# Mutating a minibinder against a Cyclobacterium regulator

The target was the regulator of cell morphogenesis and NO signaling from Cyclobacterium.

Target sequence: MDLDMRTASLGAIVTANSWTTDVFDAYGIDYCCRGSERLSDTCERLSIPLDLIADQLQSYVDHHASPRFSFDFWPIGLLASYIERKHHRYVKTQIPLLVNLFKEALHEPSEQMDILFEVKRVFWKAAEDLLDHIQREERILFPYLRKMEANEEGDIPFAAPHFGTVRHSIINLFREHEKEGIWLQQIRDITNNFSLPAQAGYWERLLFPQLAAFEQDMKTHLHLENNILFPKALAVAEKVGAGA

Starting minibinder: SDILEEYGISPEEFREQLEIIFEYLKERFGDIDPDVDYYMEPENIEKGMEIVQNAQDGNIDKVLEIIAQ

Computed backbone of the complex, before any changes:
């Protein structure tokens, strides 16, 4: 990693080396929806010593020195296909499974019944929003991105739509991501970081780790869209619109 | 293999990237069905890695050349 950790944005740090998410997660830093913030500004806002976290980030990168694949240079169509296969499929598969785990956990006695009901309430909101959100990305945005890519390559004729329409769509998706992030944070807060008491029942012991895994997948998913796909899409749309 | 370790990619991640790339190529170009298992064989992994790197760099013509070999 050749970035200066002290001046780089959160999104740029994660994009350059995804192992850095382990450090950000330990500090509760939102690199997904606040990816445009500089590390220094985030540290000031959260009262985190900048030199300490920057040294930890660098040390972590050094101990995982083999670079992971970087999505920076991926064609937007290929990245969209990756997101569909890796993250959208996961969400669509995991939501029904989590719904069943909630139902089973709520049918057994628990010292945490109030917590389980509240987590379920928040999860239902997040799940409904995510399914609608993903459908709009797959039916509207991603096909549009693929047409822009094909036009840039000279593969098909393409009447340039208004750049403002693409920009408006992406701004709305950013706002939806913010709500989704808030709901996932609420679930983490309600569960006290997905903690299980010693007396947790069988179904709670299955549910909480899968909620934690769902949150982790969503963080990667939102990072790829917010910090990589959407900025690339806006840049291409502006170029195509400017030439029209 | 040693190439995959040099790039910090597990065999499972490598297969997944090839599958995604080949699905993308099939959707975009239609008449192409490259075999992921071929590129997972030890003697072909170097070509597979070349495909992954060129696809990630946007060099799709080069990817198609490698597949045609």
């Amino acid at each position: 990693m050749d970035l200066d950790m002290r001046t780089a944005s959160l999104g740029a740090i994660v994009t350059a080396n995804s192992w850095t998410t382990d450090v950000f997660d330990a500090y509760g830093i939102d690199y997904c929806c606040r990816g445009s913030e500089r590390l220094s500004d985030t540290c000031e806002r959260l009262s985190i010593p900048l030199d300490l976290i920057a040294d930890q980030l660098q040390s972590y990168v050094d101990h995982h020195a083999s670079p992971r694949f970087s999505f920076d240079f991926w064609p937007i169509g290929l990245l969209a296909s990756y997101i569909e296969r890796k993250h959208h499929r996961y969400v669509k598969t995991q939501i029904p499974l989590l719904v069943n785990l909630f139902k089973e956990a709520l049918h057994e006695p628990s010292e945490q019944m109030d917590i389980l009901f509240e987590v379920k309430r928040v999860f239902w909101k997040a799940a409904e929003d995510l399914l609608d959100h993903i459908q709009r990305e797959e039916r509207i945005l991603f096909p549009y991105l693929r047409k822009m890519e094909a036009n840039e390559e000279g593969d098909i004729p393409f009447a340039a739509p208004h750049f403002g329409t693409v920009r408006h769509s992406i701004i709305n998706l950013f706002r939806e991501h913010e709500k989704e992030g808030i709901w996932l944070q609420q679930i983490r807060d309600i569960t006290n970081n997905f903690s299980l008491p010693a007396q947790a029942g069988y179904w709670e012991r299955l549910l909480f780790p899968q909620l934690a895994a769902f949150e982790q997948d969503m963080k990667t998913h939102l990072h790829l869209e917010n910090n990589i796909l959407f900025p690339k899409a806006l840049a291409v749309a502006e170029k195509v619109g400017a030439g029209a | 293999s040693d190439i995959l370790e040099e790039y910090g990619i597990s065999p499972e991640e490598f297969r997944e990237q090839l599958e995604i790339i080949f699905e993308y190529l099939k959707e975009r170009f239609g008449d192409i069905d490259p075999d992921v298992d071929y590129y997972m064989e030890p003697e072909n992994i170097e070509k597979g890695m070349e495909i992954v790197q060129n696809a990630q760099d946007g060099n799709i013509d080069k990817v198609l050349e490698i597949i045609a070999q």

Every structure and effect described here came from computational prediction, and none was confirmed by experiment.

## E27D+M40Q+I60H

We began with the binder's E27, which lay against target R146, and M40 and I60, which had no lasting target contact. Predicted affinity rose with E27D+M40Q+I60H, and this mutant became the template for further changes. D27 only grazed R146, Q40 stayed clear, and H60 brushed the target's P75 and E153. Binder R28 gained a salt bridge to E149 and contact with A150, while binder Y24 lost its packing on E149. Better charge pairing may have helped, but no single mutation could be credited.

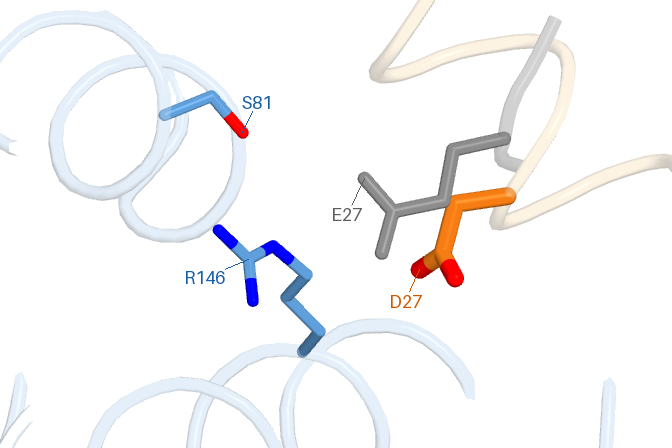
E27D near target S81 and R146, with the old side chain gray, the new one orange and target residues blue. These views use one predicted model apiece and draw its polar contacts as dashes; the description keeps to bonds found in a majority of the models.

## D27E+Q53I

D27E+Q53I restored glutamate where aspartate had grazed target R146, and replaced a glutamine without steady contacts. The pair was predicted to be harmless, and the template stayed. E27 formed a salt bridge with R146, while I53 made no lasting contact. Either acid seemed acceptable at 27.

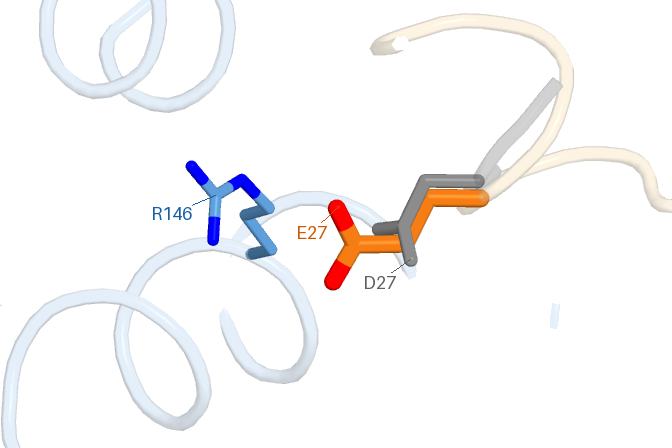
D27E beside target R146.

## E19K+E23I+Q56N

The binder's E19 and E23 both formed salt bridges with target R85, and its Q56 rested on target F69 and W74. With E19K+E23I+Q56N, predicted affinity fell sharply. The mutant could not be placed reliably on the target. Removing both acids and putting a positive charge near R85 was a plausible cause, though shortening Q56 may have contributed.

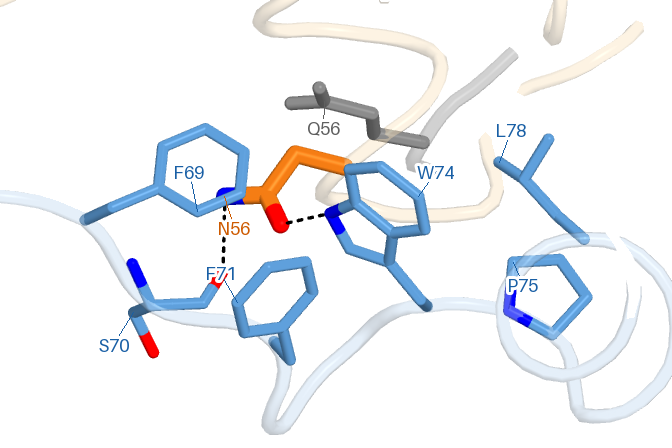
Q56N among target residues including F69, W74 and L78.

## D27Y+Q56V

D27Y+Q56V changed the binder's light contact with R146 and its glutamine against F69 and W74. The modelled interaction got much weaker. Yet Y27 lay against R146, and V56 still touched both aromatic rings. The loss of negative charge at 27, or of glutamine's reach and polarity at 56, may have mattered.

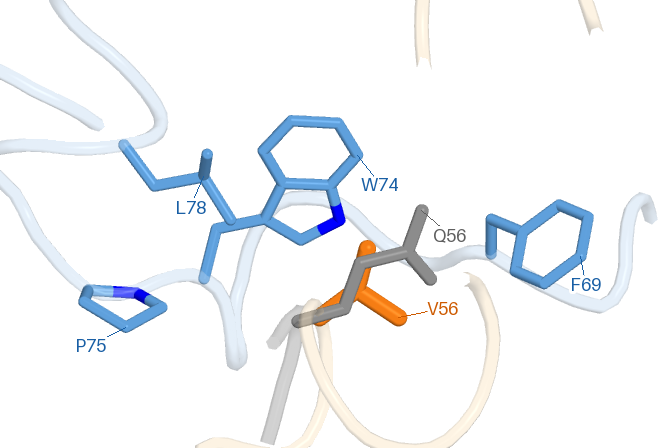
Q56V with target F69, W74, P75 and L78.

## I20Y+R28M

In helix 2, binder I20 nestled against target S81, Y82 and R85, while binder R28 touched A150 and paired with E149, E153 and D155. The I20Y+R28M mutant ranked far lower, with no dependable binding geometry. Tyrosine may have been too bulky for its site, and methionine had no charge to offer the acidic patch.

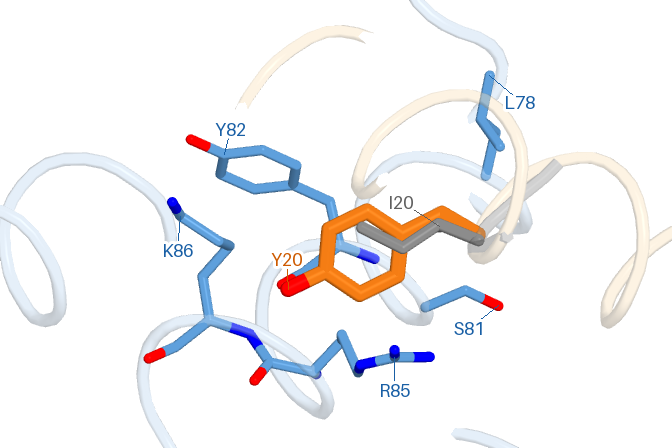
I20Y, laid onto the template's pose, near target S81, Y82 and R85.

## R28L+A55Y+H60K

R28L+A55Y+H60K replaced that same arginine, along with A55, which skimmed target P75 and L78, and H60, which skimmed P75 and E153. This was predicted to be very harmful, and the docking was again uncertain. Losing R28's salt bridges was a shared suspect, although a large ring at 55 could also have crowded the interface.

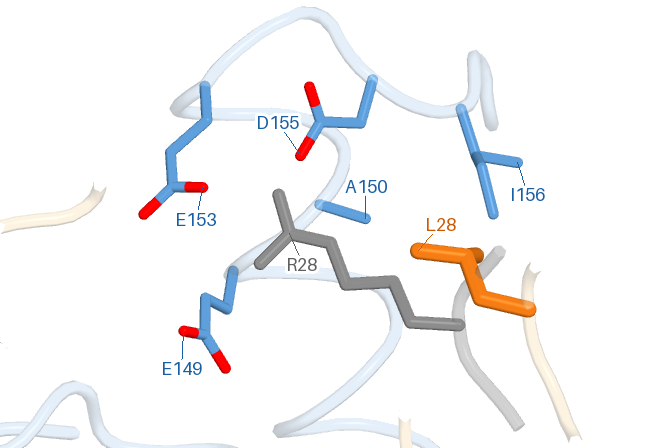
R28L facing target E149, A150, E153 and D155.

## E6V+A55N+H60Y

Next came E6V+A55N+H60Y, at binder positions that lightly touched target R68, P75 and L78, and P75 and E153, respectively. Predicted affinity dropped steeply. V6 lost contact, N55 grazed W74 and L78, and both Y60 and binder Y24 settled against P75. Meanwhile binder R28 left A150 and Q56 left W74, suggesting that larger residues at 55 and 60 had disturbed the fit.

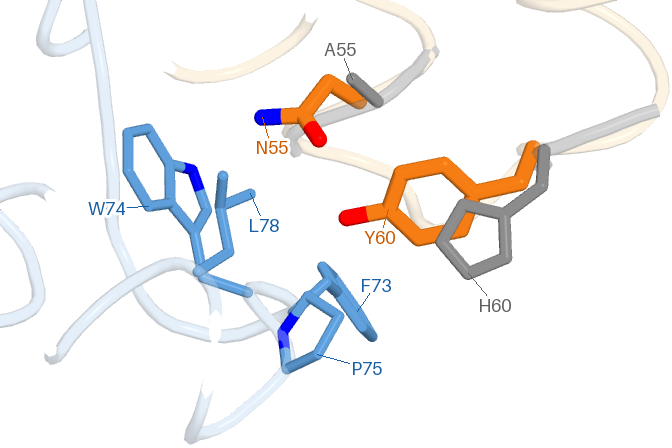
H60Y and A55N near target W74, P75 and L78, with the old binder laid onto the new pose.

## D35S

D35 sat in a binder loop with no regular target contact. D35S ranked lower. Serine stayed off the target too, and binder E13 even gained a hydrogen bond to Y82 and a salt bridge to K86. The contacts did not explain the decline.

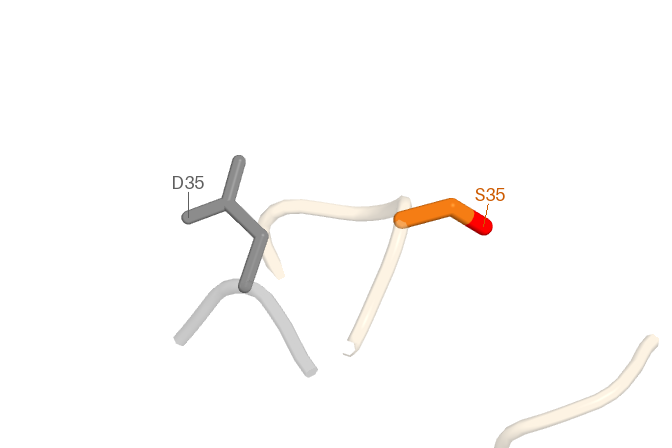
D35S, with the old binder laid onto the new pose and no target residue close enough to draw.

## D57Q

D57, in binder helix 4, likewise had no steady partner. With D57Q the modelled interaction got stronger, and this mutant became the template. Q57 reached lightly toward target F69 and F73. Binder Q56 gained a hydrogen bond between its backbone and that of target W74, and binder E16 came against R85. A longer, neutral side chain probably suited this aromatic neighborhood better than a carboxylate.

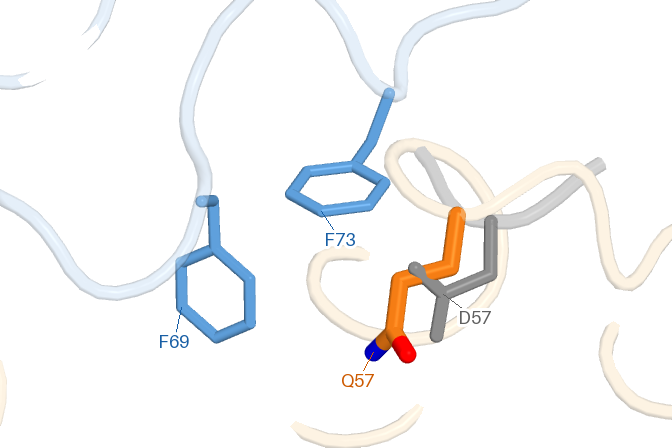
D57Q beside target F69 and F73.

## Q56M+H60E

Q56M+H60E altered the glutamine now hydrogen-bonded to target W74 and the histidine near P75 and E153. Predicted affinity fell a long way. M56 still touched W74 but lacked the backbone bond, and E60 put negative charge beside E153. Binder R28 lost A150 and D155, and E16 lost R85. Repulsion at the acidic patch was a likely contributor.

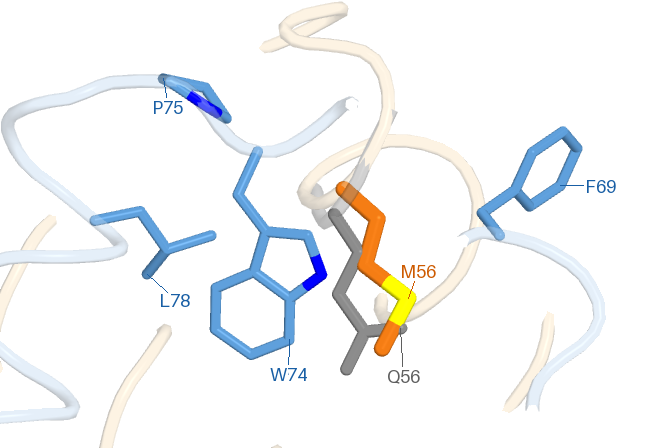
Q56M with target F69, W74, P75 and L78.

## I20M+Y24M

Binder I20 contacted target S81, Y82 and R85, and binder Y24 covered G77 and L78 while hydrogen-bonding to E149. I20M+Y24M was predicted to be severely harmful, and no trustworthy complex emerged. Flexible methionines probably reproduced neither shape well, and methionine could not replace the tyrosine hydroxyl.

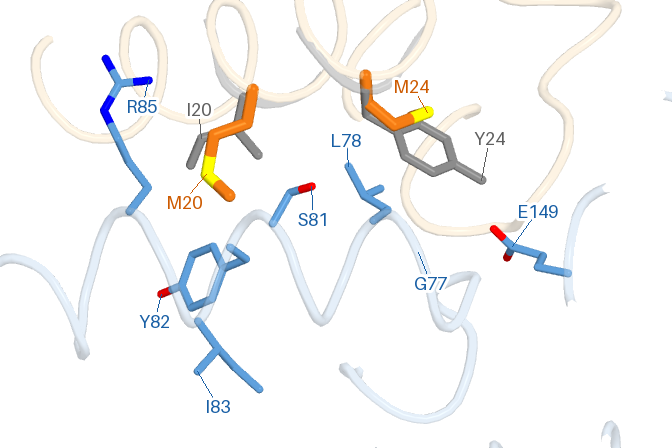
I20M and Y24M, laid onto the template's pose, near target G77, L78, Y82, R85 and E149.

## E16N+Q56R

Binder E16 leaned on target R85 and formed a salt bridge with K86, while Q56 held W74. E16N+Q56R ranked much lower. N16 hydrogen-bonded to R85 but gave up the salt bridge, and R56 touched W74 without the backbone bond. New contacts from binder E13 to Y82 and K86, and from Q17 to W74, apparently could not compensate.

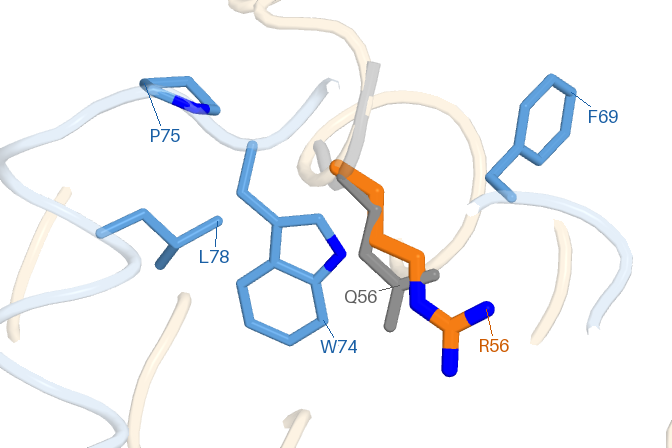
Q56R with target F69, W74, P75 and L78.

## I21F+Q57I

I21F+Q57I changed the binder's isoleucine against target L78 and its glutamine near F69 and F73. The modelled interaction weakened greatly. F21 touched both W74 and L78, whereas I57 grazed only F73. Binder H60 gained a hydrogen bond to E153, and E16 left R85. The ring may have been too large, or losing Q57 may have undone its benefit.

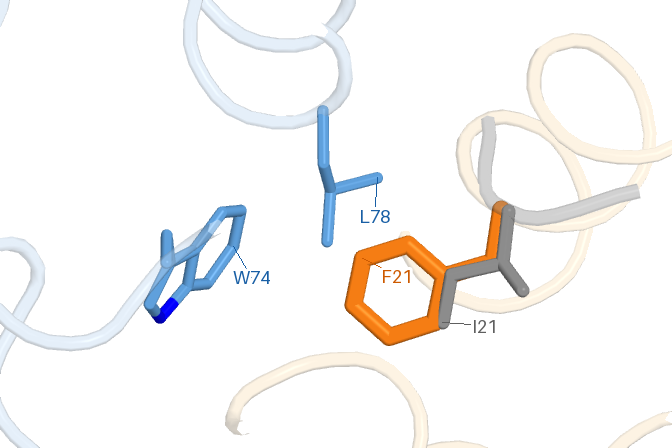
I21F against target W74 and L78.

## Q17W

The binder's Q17 made only glancing contact with target W74. Predicted affinity fell with Q17W. The tryptophan lay against Y82 instead, and its bulk may have fitted poorly between the two proteins.

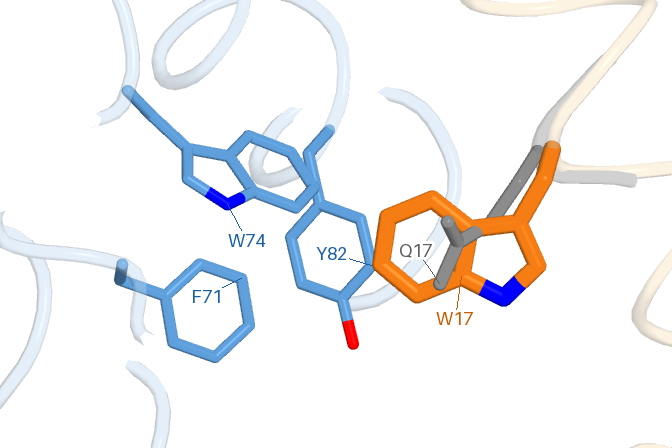
Q17W among target F71, W74 and Y82.

## S10T+I21T

S10T+I21T combined a binder loop position lacking steady contacts with the isoleucine on target L78. The pair was predicted to be helpful and was carried forward as the template. T10 remained unengaged, and T21 only grazed L78. However, target R68 gained a hydrogen bond to the backbone of binder G8 and a salt bridge to E13, and binder Q17 met F69. Binder E16 lost R85, and Q56 lost its backbone bond. A smaller residue at 21 may have let the binder settle differently, but the two mutations were not separated.

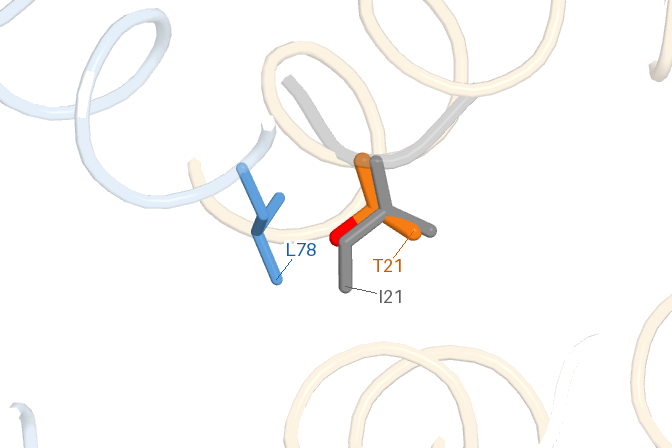
I21T beside target L78.

## Q17L+D35S

Binder Q17 now rested on target F69, while D35 still had no partner. Q17L+D35S left predicted affinity essentially unchanged, so the template was retained. L17 kept the F69 contact, and S35 made none. Leucine might have offset a cost from D35S, or that cost might have disappeared in this template.

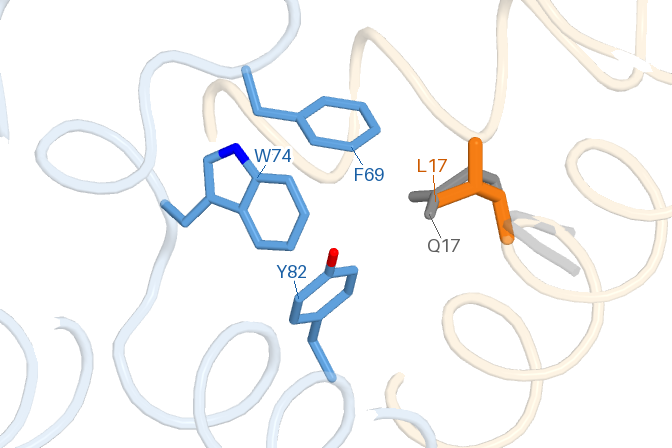
Q17L among target F69, W74 and Y82.

## E13N+R28Q+H60M

Binder E13 paired with target R68, R28 with the acidic patch, and H60 hydrogen-bonded to E153. E13N+R28Q+H60M ranked far lower. Only faint contacts remained at these positions: N13 with K86, Q28 with R146, E149 and A150, and M60 with P75. Binder G8 lost R68, Q17 lost F69, and Q56 lost L78 while regaining its backbone bond. Stripping polar anchors from both ends of the interface probably explained the fall.

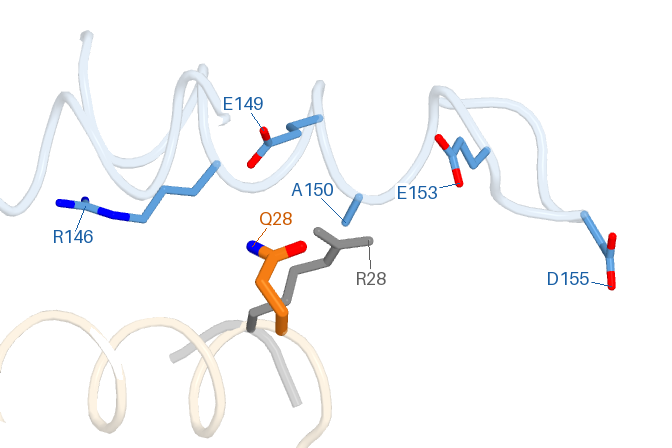
R28Q near target R146, E149, A150, E153 and D155.

## E16N

E16N, this time alone, replaced the binder glutamate that formed a salt bridge with target K86. The modelled interaction got weaker. N16 had no lasting contact, binder E13 lost R68, and Y24 lost its packing on E149, although Q56 recovered its backbone bond. The charge at 16 seemed to help hold helix 2 in place.

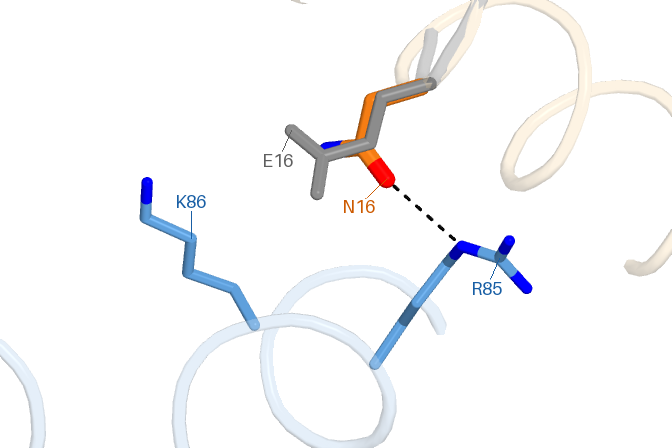
E16N near target R85 and K86.

## What the predictions favored

The best design carried S10T+I21T+E27D+M40Q+D57Q+I60H. It ranked far higher than the start, with a confidently predicted interface.

Final sequence: SDILEEYGITPEEFREQLEITFEYLKDRFGDIDPDVDYYQEPENIEKGMEIVQNAQQGNHDKVLEIIAQ

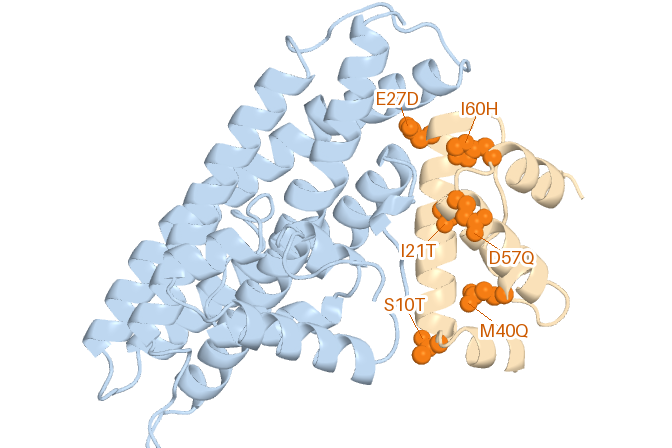
The final complex, with the target pale blue, the binder pale orange and the changed side chains as orange spheres.

The predictions favored matched charges along binder helix 2: acids at 13, 16, 19 and 27 facing the target's R68, K86, R85 and R146, and arginine at 28 facing E149, E153 and D155. Between them, binder I20 fitted against S81, Y82 and R85, and Y24 covered G77 and L78 while bonding to E149.

Around the target's F69, F73 and W74, they favored glutamine at binder 56 and 57 and glutamine or leucine at 17. Small threonine suited 21, and histidine at 60 offered a hydrogen bond to E153.

They disfavored neutralizing E16, tryptophan at 17 and, less conclusively, an acid beside target E153 or large rings at binder 20, 21 and 55. Every mutant that replaced binder I20, Y24, R28 or Q56 ranked far lower, though each carried other mutations too. Extra contacts alone did not guarantee higher predicted affinity.